Client: The target is a nucleotidyltransferase family protein from unclassified Elusimicrobiota.

Target sequence: MDLKKTLALLVGEFDRNGVPYAVIGGFAMGALGVPRSTLDLDFLVASDALGRVEPIMLSLGYQKVFSSENVSQYVSPSPQMGEVDFLHAFRPISLRMLAEAAAVPVFGQDAQVKVLKAEDIIGLKLQSIANNPDRQAKDGLDIEELMKRRKLDWEALRTYFELFGMSERFMELRSRYAGK

Starting minibinder: MTSEERRKALRRLFKSLELNFNFFVFNYTADSKSEDSPEDFKDALEELFEEIDRLIDRFVKDNFDFSSDEKKEFKEALKELQRRLDRALRRRR

In silico complex, binder last:
């Protein structure tokens, strides 16, 4: 899969069509300074823009293979385009996450891509861990790598950790990684 | 459908269901500004389970040649997803 070309194509179409989006998942980790090998593209998109997303995806040769109120998933028979997943933002928390996403210059520097804030990426990963503790090895590592490499809003992080019942883990991580 | 194609379709379905469940719980439990009533959350949860049931029924119909062992593994995986949902919802109250 040529991930960078596919991302640039999709973001160009989303921008032209006024689709509010933010990149999440493995590419977002890389954009935030934590290199990741990833095979999928993952987005948060405004739920009321889904009527504009689907025609774009179909015109690019994708097939929708899953759809619900919360998520949609597309696959392409072309090996270079792969799989694209969408989380649908329609609740205040996810709409706020979209609104606070930051534009990041991509390869070539003539284009920018919206990426979720590191704190919100951590929030999504904490939910993954809470749902499936087997995710702790991978998502926990990703969280710690962000904490090592970025100046984070530790009050926002406290809120997420407390909401997921992980206050003891938060105190340990803050003790280890928080600094001026 | 070959056995490999069937396994790939099953893996994709479970990824889709887990992603759907995970983001639903995030949307309803990570919102510190939420003013949802207990009835609103209960209604949303019932809609989620109804949607999951419909997706499962469609998948089984489209892949009717699953062996009884494959159907049993599928049902056990769904029960595990349900147990994870129940755990996450207890934190919500």
């Amino acid at each position: 899969m040529d991930l960078k070309k596919t991302l640039a194509l999709l973001v160009g179409e989303f921008d032209r069509n006024g689709v509010p989006y933010a990149v999440i998942g493995g590419f977002a980790m890389g954009a935030l300074g934590v290199p990741r090998s990833t095979l999928d593209l993952d987005f948060l998109v405004a739920s009321d823009a889904l009527g504009r997303v689907e025609p774009i995806m179909l015109s690019l040769g994708y097939q929708k293979v899953f759809s619900s109120e919360n998520v949609s998933q597309y696959v392409s028979p072309s090996p270079q385009m792969g799989e694209v997943d969408f989380l649908h933002a329609f609740r205040p928390i996810s709409l706020r996450m979209l609104a606070e996403a930051a534009a990041v210059p991509v390869f070539g520097q003539d284009a920018q891509v919206k990426v979720l804030k590191a704190e919100d990426i951590i929030g999504l990963k904490l939910q993954s861990i809470a749902n499936n503790p087997d995710r702790q090895a991978k998502d926990g590592l990703d969280i710690e790598e962000l904490m090592k490499r970025r100046k984070l809003d530790w009050e926002a992080l406290r809120t997420y950790f407390e909401l997921f019942g992980m206050s003891e883990r938060f105190m340990e991580l803050r003790s280890r990684y928080a600094g001026k | 459908m070959t056995s490999e194609e069937r396994r790939k379709a099953l893996r994709r379905l479970f990824k889709s269901l887990e992603l759907n469940f995970n983001f639903f719980v995030f949307n309803y439990t990570a919102d510190s500004k939420s003013e949802d009533s207990p009835e609103d959350f209960k209604d949303a949860l019932e809609e989620l389970f109804e949607e999951i049931d419909r997706l499962i029924d469609r998948f089984v119909k489209d892949n009717f040649d699953f062996s009884s062992d494959e159907k049993k593994e599928f049902k056990e995986a769904l029960k595990e997803l349900q147990r994870r949902l129940d755990r996450a919802l207890r934190r919500r109250r």

Consultant: Every structure and binding effect here is computed, not measured.

Client: In what direction, if any, would mutating the binder's lysine 15 to threonine and alanine 30 to tryptophan move binding?

Consultant: It is predicted to stay put. In the binder's first helix, Thr15 gives up salt bridges to the target's Asp40, Glu83 and Asp85. Trp30 lies against the target's Ile93, Thr159, Tyr160 and Leu163, a patch alanine only grazes. Loss and gain may cancel. The starting design remains the baseline.

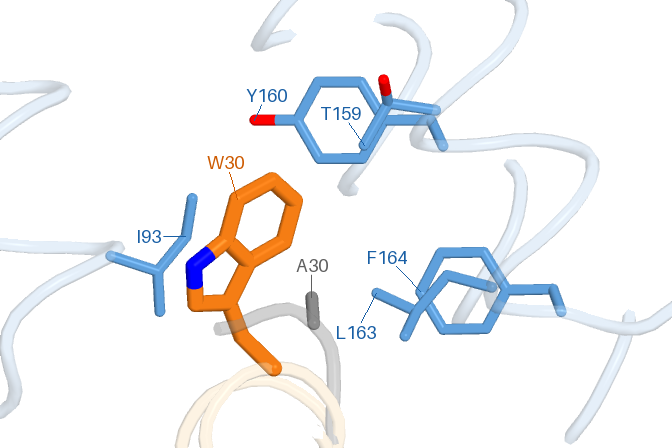
Alanine 30 to tryptophan near the target's Ile93, Tyr160 and Leu163, with the old side chain gray, the new orange and target residues blue. In every panel, a dashed line is a polar contact in that particular model; some don't hold up in repeat predictions, and the text doesn't count them.

Client: Is phenylalanine 23 to methionine, with phenylalanine 26 to alanine, favourable?

Consultant: No, the prediction is strongly unfavourable. In the baseline, the binder's Phe23 rests against the target's Leu44, Leu87, His88 and Leu124, while Phe26 nestles among Ile93, Met97, Leu124, Tyr160 and Phe164. The variant has no reliable placement. These rings probably anchor the first helix in a largely hydrophobic surface, though their separate contributions are unresolved.

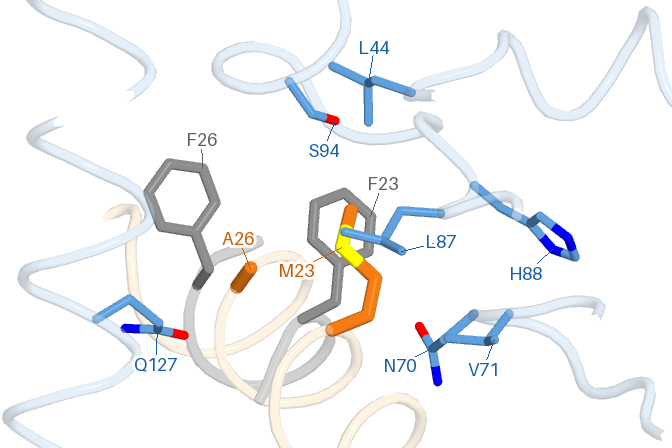
Phenylalanine 23 to methionine and phenylalanine 26 to alanine, with the target's Leu44, Leu87, His88 and Gln127.

Client: What's the verdict on phenylalanine 24 to asparagine and alanine 30 to valine?

Consultant: Neutral, with predicted binding unchanged. Either side chain at binder position 24 only brushes the target's Asn70. Val30 reaches the target's Ile93, Tyr160 and Leu163, but again extra bulk there brings no evident benefit.

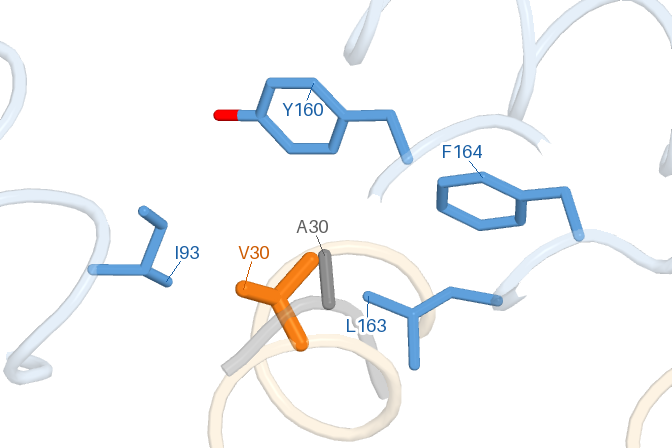
Alanine 30 to valine beside the target's Ile93, Tyr160, Leu163 and Phe164.

Client: Is binding better after serine 34 to arginine and leucine 55 to phenylalanine, or not?

Consultant: Not better; it is modelled as unchanged. The binder's loop residue Ser34 skims the target's Arg91, and Arg34 finds no lasting partner. In the second helix, Phe55 leans on the target's Phe66 just as leucine does, so either hydrophobic side chain seems adequate.

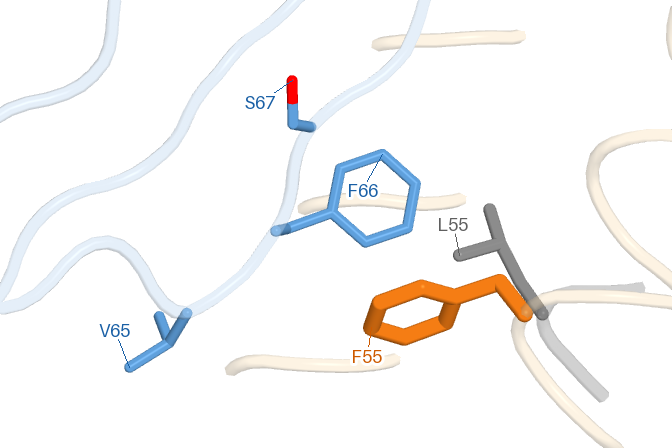
Leucine 55 to phenylalanine beside the target's Val65, Phe66 and Ser67.

Client: Do lysine 15 to arginine and arginine 84 to glutamate weaken or strengthen the grip?

Consultant: Neither, according to the prediction. The binder's Arg15 keeps the salt bridge to the target's Glu83 but not those to Asp40 and Asp85. In the third helix, Glu84 loses arginine's contact with the target's Asn132. Those contacts appear dispensable.

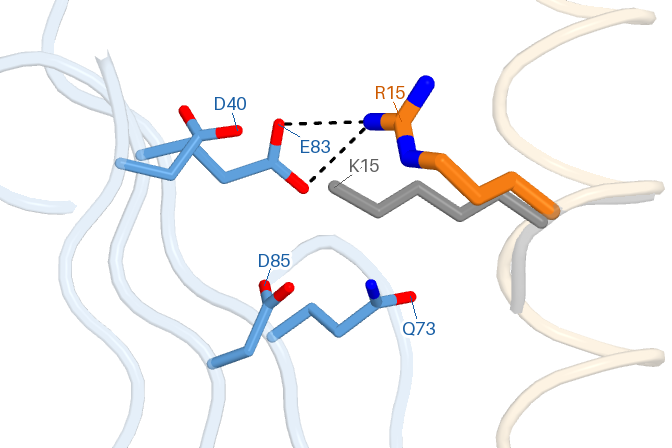
Lysine 15 to arginine near the target's Asp40, Glu83 and Asp85.

Client: Is it true that serine 34 to tryptophan and arginine 84 to glycine would leave binding unaffected?

Consultant: Yes, essentially no change is expected. Despite its size, the binder's Trp34 only grazes the target's Arg91, as serine does. Gly84 has no side chain to reach the target's Asn132, further suggesting that this contact matters little.

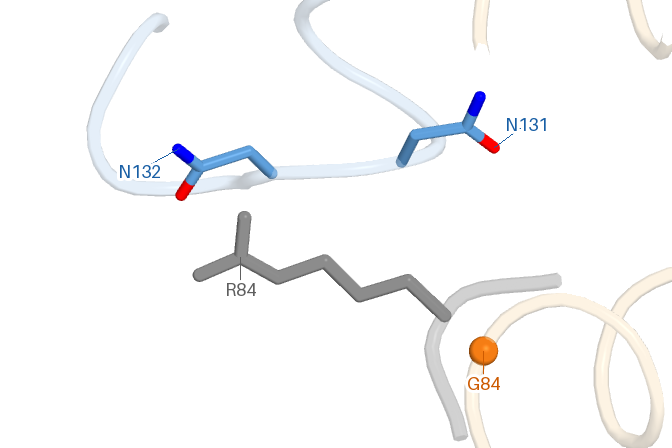
Arginine 84 to glycine near the target's Asn131 and Asn132.

Client: Which way would alanine 30 to proline move binding?

Consultant: Neither way, in the model. The binder's Pro30 retains just a faint touch on the target's Leu163. Proline usually disrupts helices, but may be tolerated here because the first helix is ending.

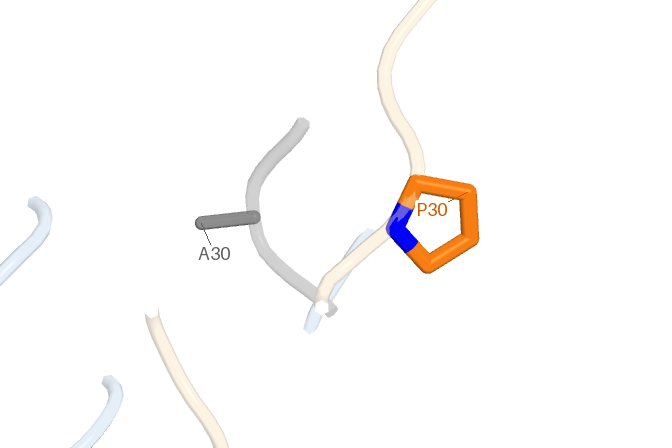
Alanine 30 to proline, with the old binder laid onto the new pose and no target residue close enough to draw.

Client: Would asparagine 22 to threonine and phenylalanine 26 to arginine be favourable?

Consultant: No, predicted binding is far worse, and no convincing pose emerges. The binder's Asn22 only skirts the target's Gln127, Ser128 and Asn131, whereas Phe26 fills a hydrophobic pocket. Putting a charge there is the likelier cause, although the mutations aren't separated.

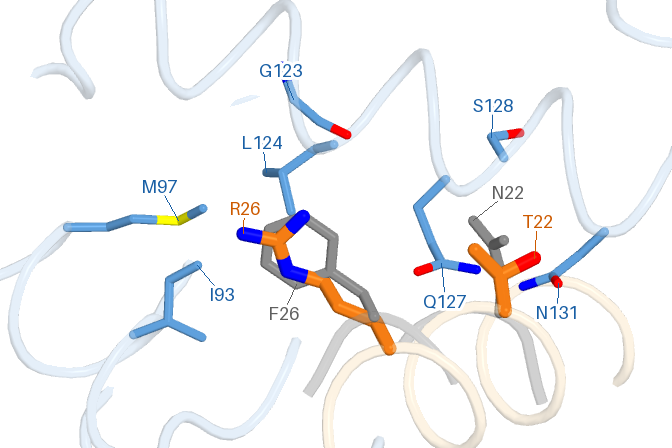
Phenylalanine 26 to arginine and asparagine 22 to threonine, with the target's Ile93, Met97, Leu124, Gln127 and Asn131.

Client: What's the verdict on arginine 12 to tyrosine and glutamate 47 to tyrosine?

Consultant: Neutral in the prediction. The binder's Tyr12 keeps arginine's contact with the target's Val75, loses Val65 and hydrogen-bonds to Glu83. Tyr47, in the second helix, replaces a like charge near the target's Glu69 with packing. However, the binder's Glu51 now lies close to Glu69, so the repulsion may simply move.

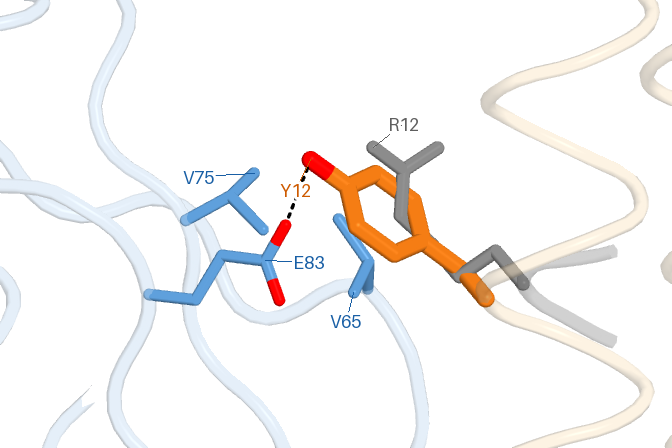
Arginine 12 to tyrosine near the target's Val65, Val75 and Glu83.

Client: Is binding better after tyrosine 28 to glutamate and arginine 84 to isoleucine?

Consultant: No, computed binding is about the same. The binder's Glu28 trades tyrosine's packing on the target's Arg91 for a salt bridge, while the binder's Asp36 loses its own bridge to that arginine. Ile84 touches the target's Asn131 instead of Asn132. The baseline is still the starting design.

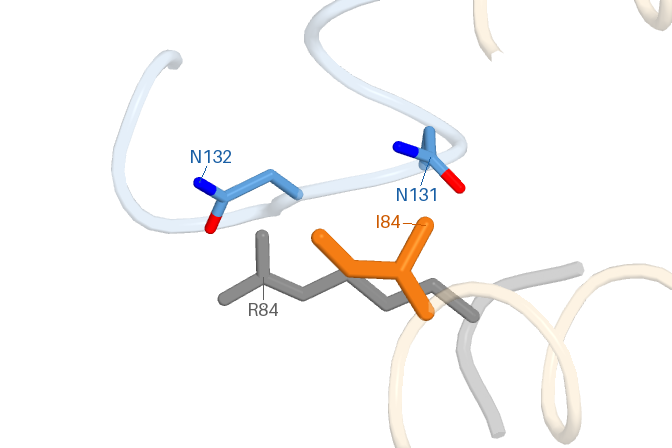
Arginine 84 to isoleucine beside the target's Asn131 and Asn132.

Client: Do valine 25 to leucine and arginine 84 to isoleucine weaken or strengthen the grip?

Consultant: They are predicted to strengthen it. The binder's Leu25 sits on the target's Gln127, as valine does, and Ile84 again meets Asn131. Elsewhere, the binder's Glu18 and Arg12 gain salt bridges to the target's Arg135 and Glu83, respectively. The longer leucine may fit more snugly, but neither mutation is tested alone. Both enter the baseline.

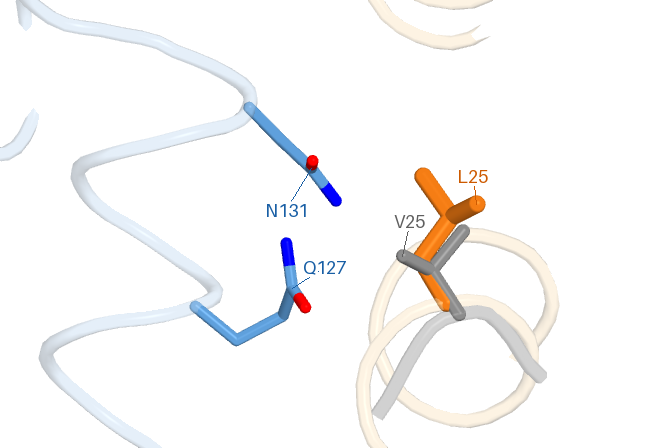
Valine 25 to leucine beside the target's Gln127 and Asn131.

Client: Is it true that alanine 9 to lysine and asparagine 20 to aspartate would leave binding unaffected?

Consultant: No, predicted binding rises. The binder's Asp20 keeps the baseline asparagine's hydrogen bond to the target's Ser68 and its contact with Val71, and also bonds to Asn70. A carboxylate is a strong acceptor, which may suit this polar loop. Binder position 9 makes no stable contact either way, though an indirect contribution is possible. Both mutations carry forward.

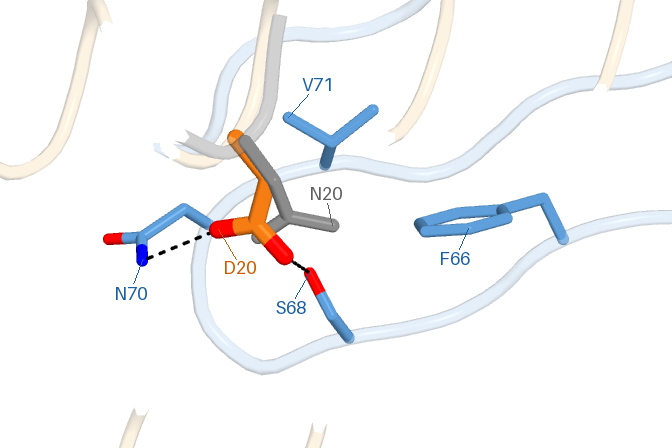
Asparagine 20 to aspartate among the target's Phe66, Ser68, Asn70 and Val71.

Client: In what direction would tyrosine 28 to threonine move binding?

Consultant: Downward, in the model. In this baseline, the binder's Tyr28 lies against the target's Arg91 and hydrogen-bonds to it, while the short threonine hardly reaches it. A broad aromatic face probably suits arginine's flat, charged end. Tyrosine stays.

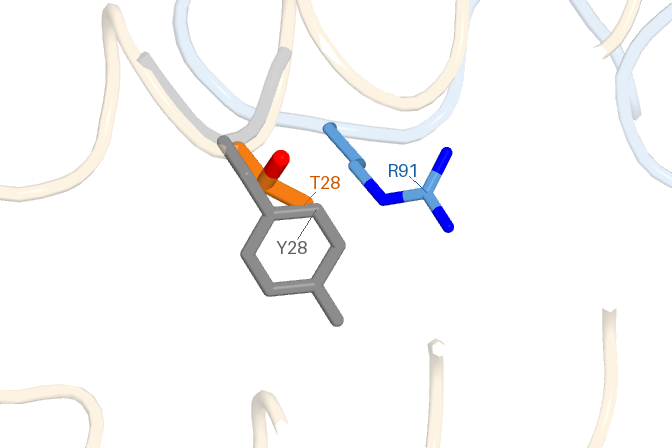
Tyrosine 28 to threonine beside the target's Arg91.

Client: Is serine 16 to asparagine a favourable change?

Consultant: Yes, the prediction is favourable. The binder's Asn16 preserves serine's contact with the target's Phe66 and its hydrogen bond to Gln73, and now packs against Gln73 too. The larger polar side chain plausibly fills the space better. It joins the baseline.

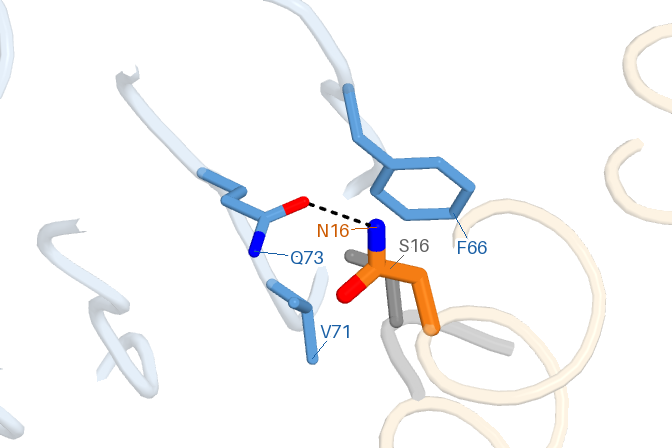
Serine 16 to asparagine near the target's Phe66, Val71 and Gln73.

Client: What's the verdict on asparagine 27 to glycine and tyrosine 28 to glutamate?

Consultant: Unfavourable, with much weaker predicted binding. The binder's Asn27 hydrogen-bonds to the target's Ser94 and rests on Arg91 and Ile93, and Tyr28 also covers Arg91. Neither replacement holds a contact, and the pose shifts. Glycine may also loosen the helix, but the blame can't be divided.

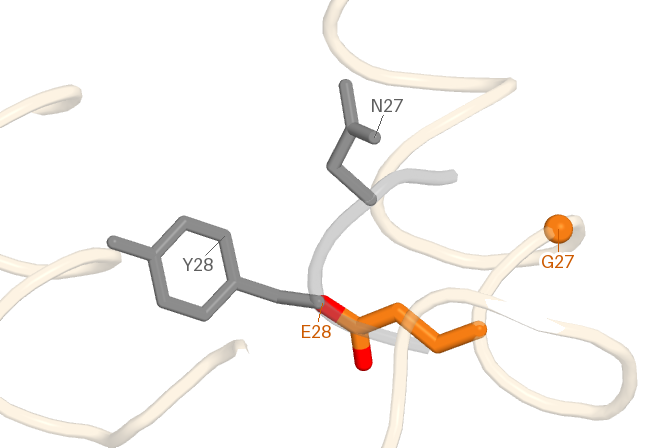
Asparagine 27 to glycine and tyrosine 28 to glutamate, with the old binder laid onto the new pose and no target residue close enough to draw.

Client: Is binding better after tyrosine 28 to glutamate and aspartate 31 to glutamine, or not?

Consultant: It's predicted to be worse. The binder's Glu28 bridges to the target's Arg91, again with the loss of Asp36's bridge, so the acids may compete. In the binder's loop, Gln31 touches the target's Pro92 instead of Ile93. Either mutation could contribute, since Glu28 is tolerated in the earlier pairing with Ile84.

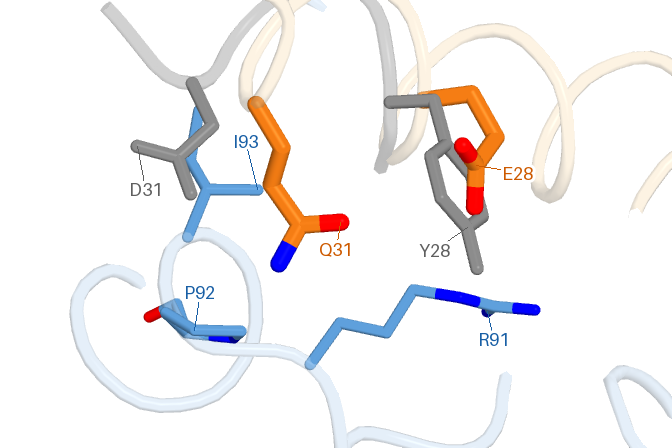
Aspartate 31 to glutamine and tyrosine 28 to glutamate near the target's Arg91, Pro92 and Ile93.

Client: Which design is best overall, and what does this target want?

Consultant: The best carries Lys9, Asn16, Asp20, Leu25 and Ile84. Its predicted binding is far better than the starting design's, and its interface is confidently modelled.

Final sequence: MTSEERRKKLRRLFKNLELDFNFFLFNYTADSKSEDSPEDFKDALEELFEEIDRLIDRFVKDNFDFSSDEKKEFKEALKELQRILDRALRRRR

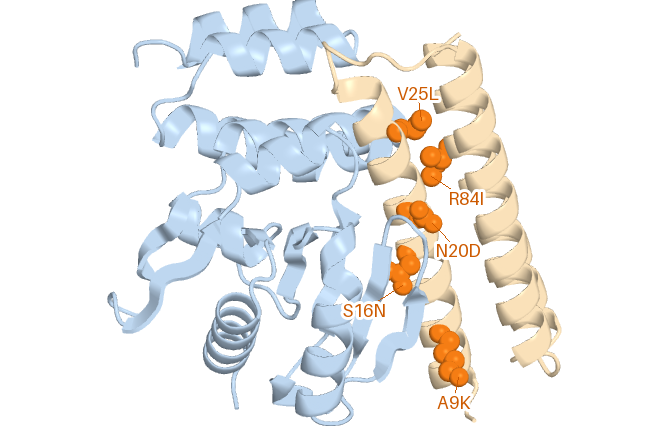
The final complex, with the target pale blue, the binder pale orange and side chains that differ from the start as orange spheres.

Consultant: The predictions favour a first helix anchored by aromatic rings: Phe23 against the target's Leu87 and Leu124, and Phe26 among its Ile93, Met97, Tyr160 and Phe164. Around these, they favour polar binder residues: Asn16 at the target's Gln73, Asp20 at its Ser68 and Asn70, and Asn27 at its Ser94. Tyr28 suits the target's Arg91. Hydrophobic Leu25 and Ile84, by the target's Gln127 and Asn131, are favoured as a pair.

Binder positions 15, 30 and 34 appear tolerant, and extra bulk at 30 or 34 shows no predicted gain. The predictions argue against shrinking the aromatic anchors, putting charge at 26, shortening Tyr28 to threonine, or giving up Asn27 and Tyr28 together.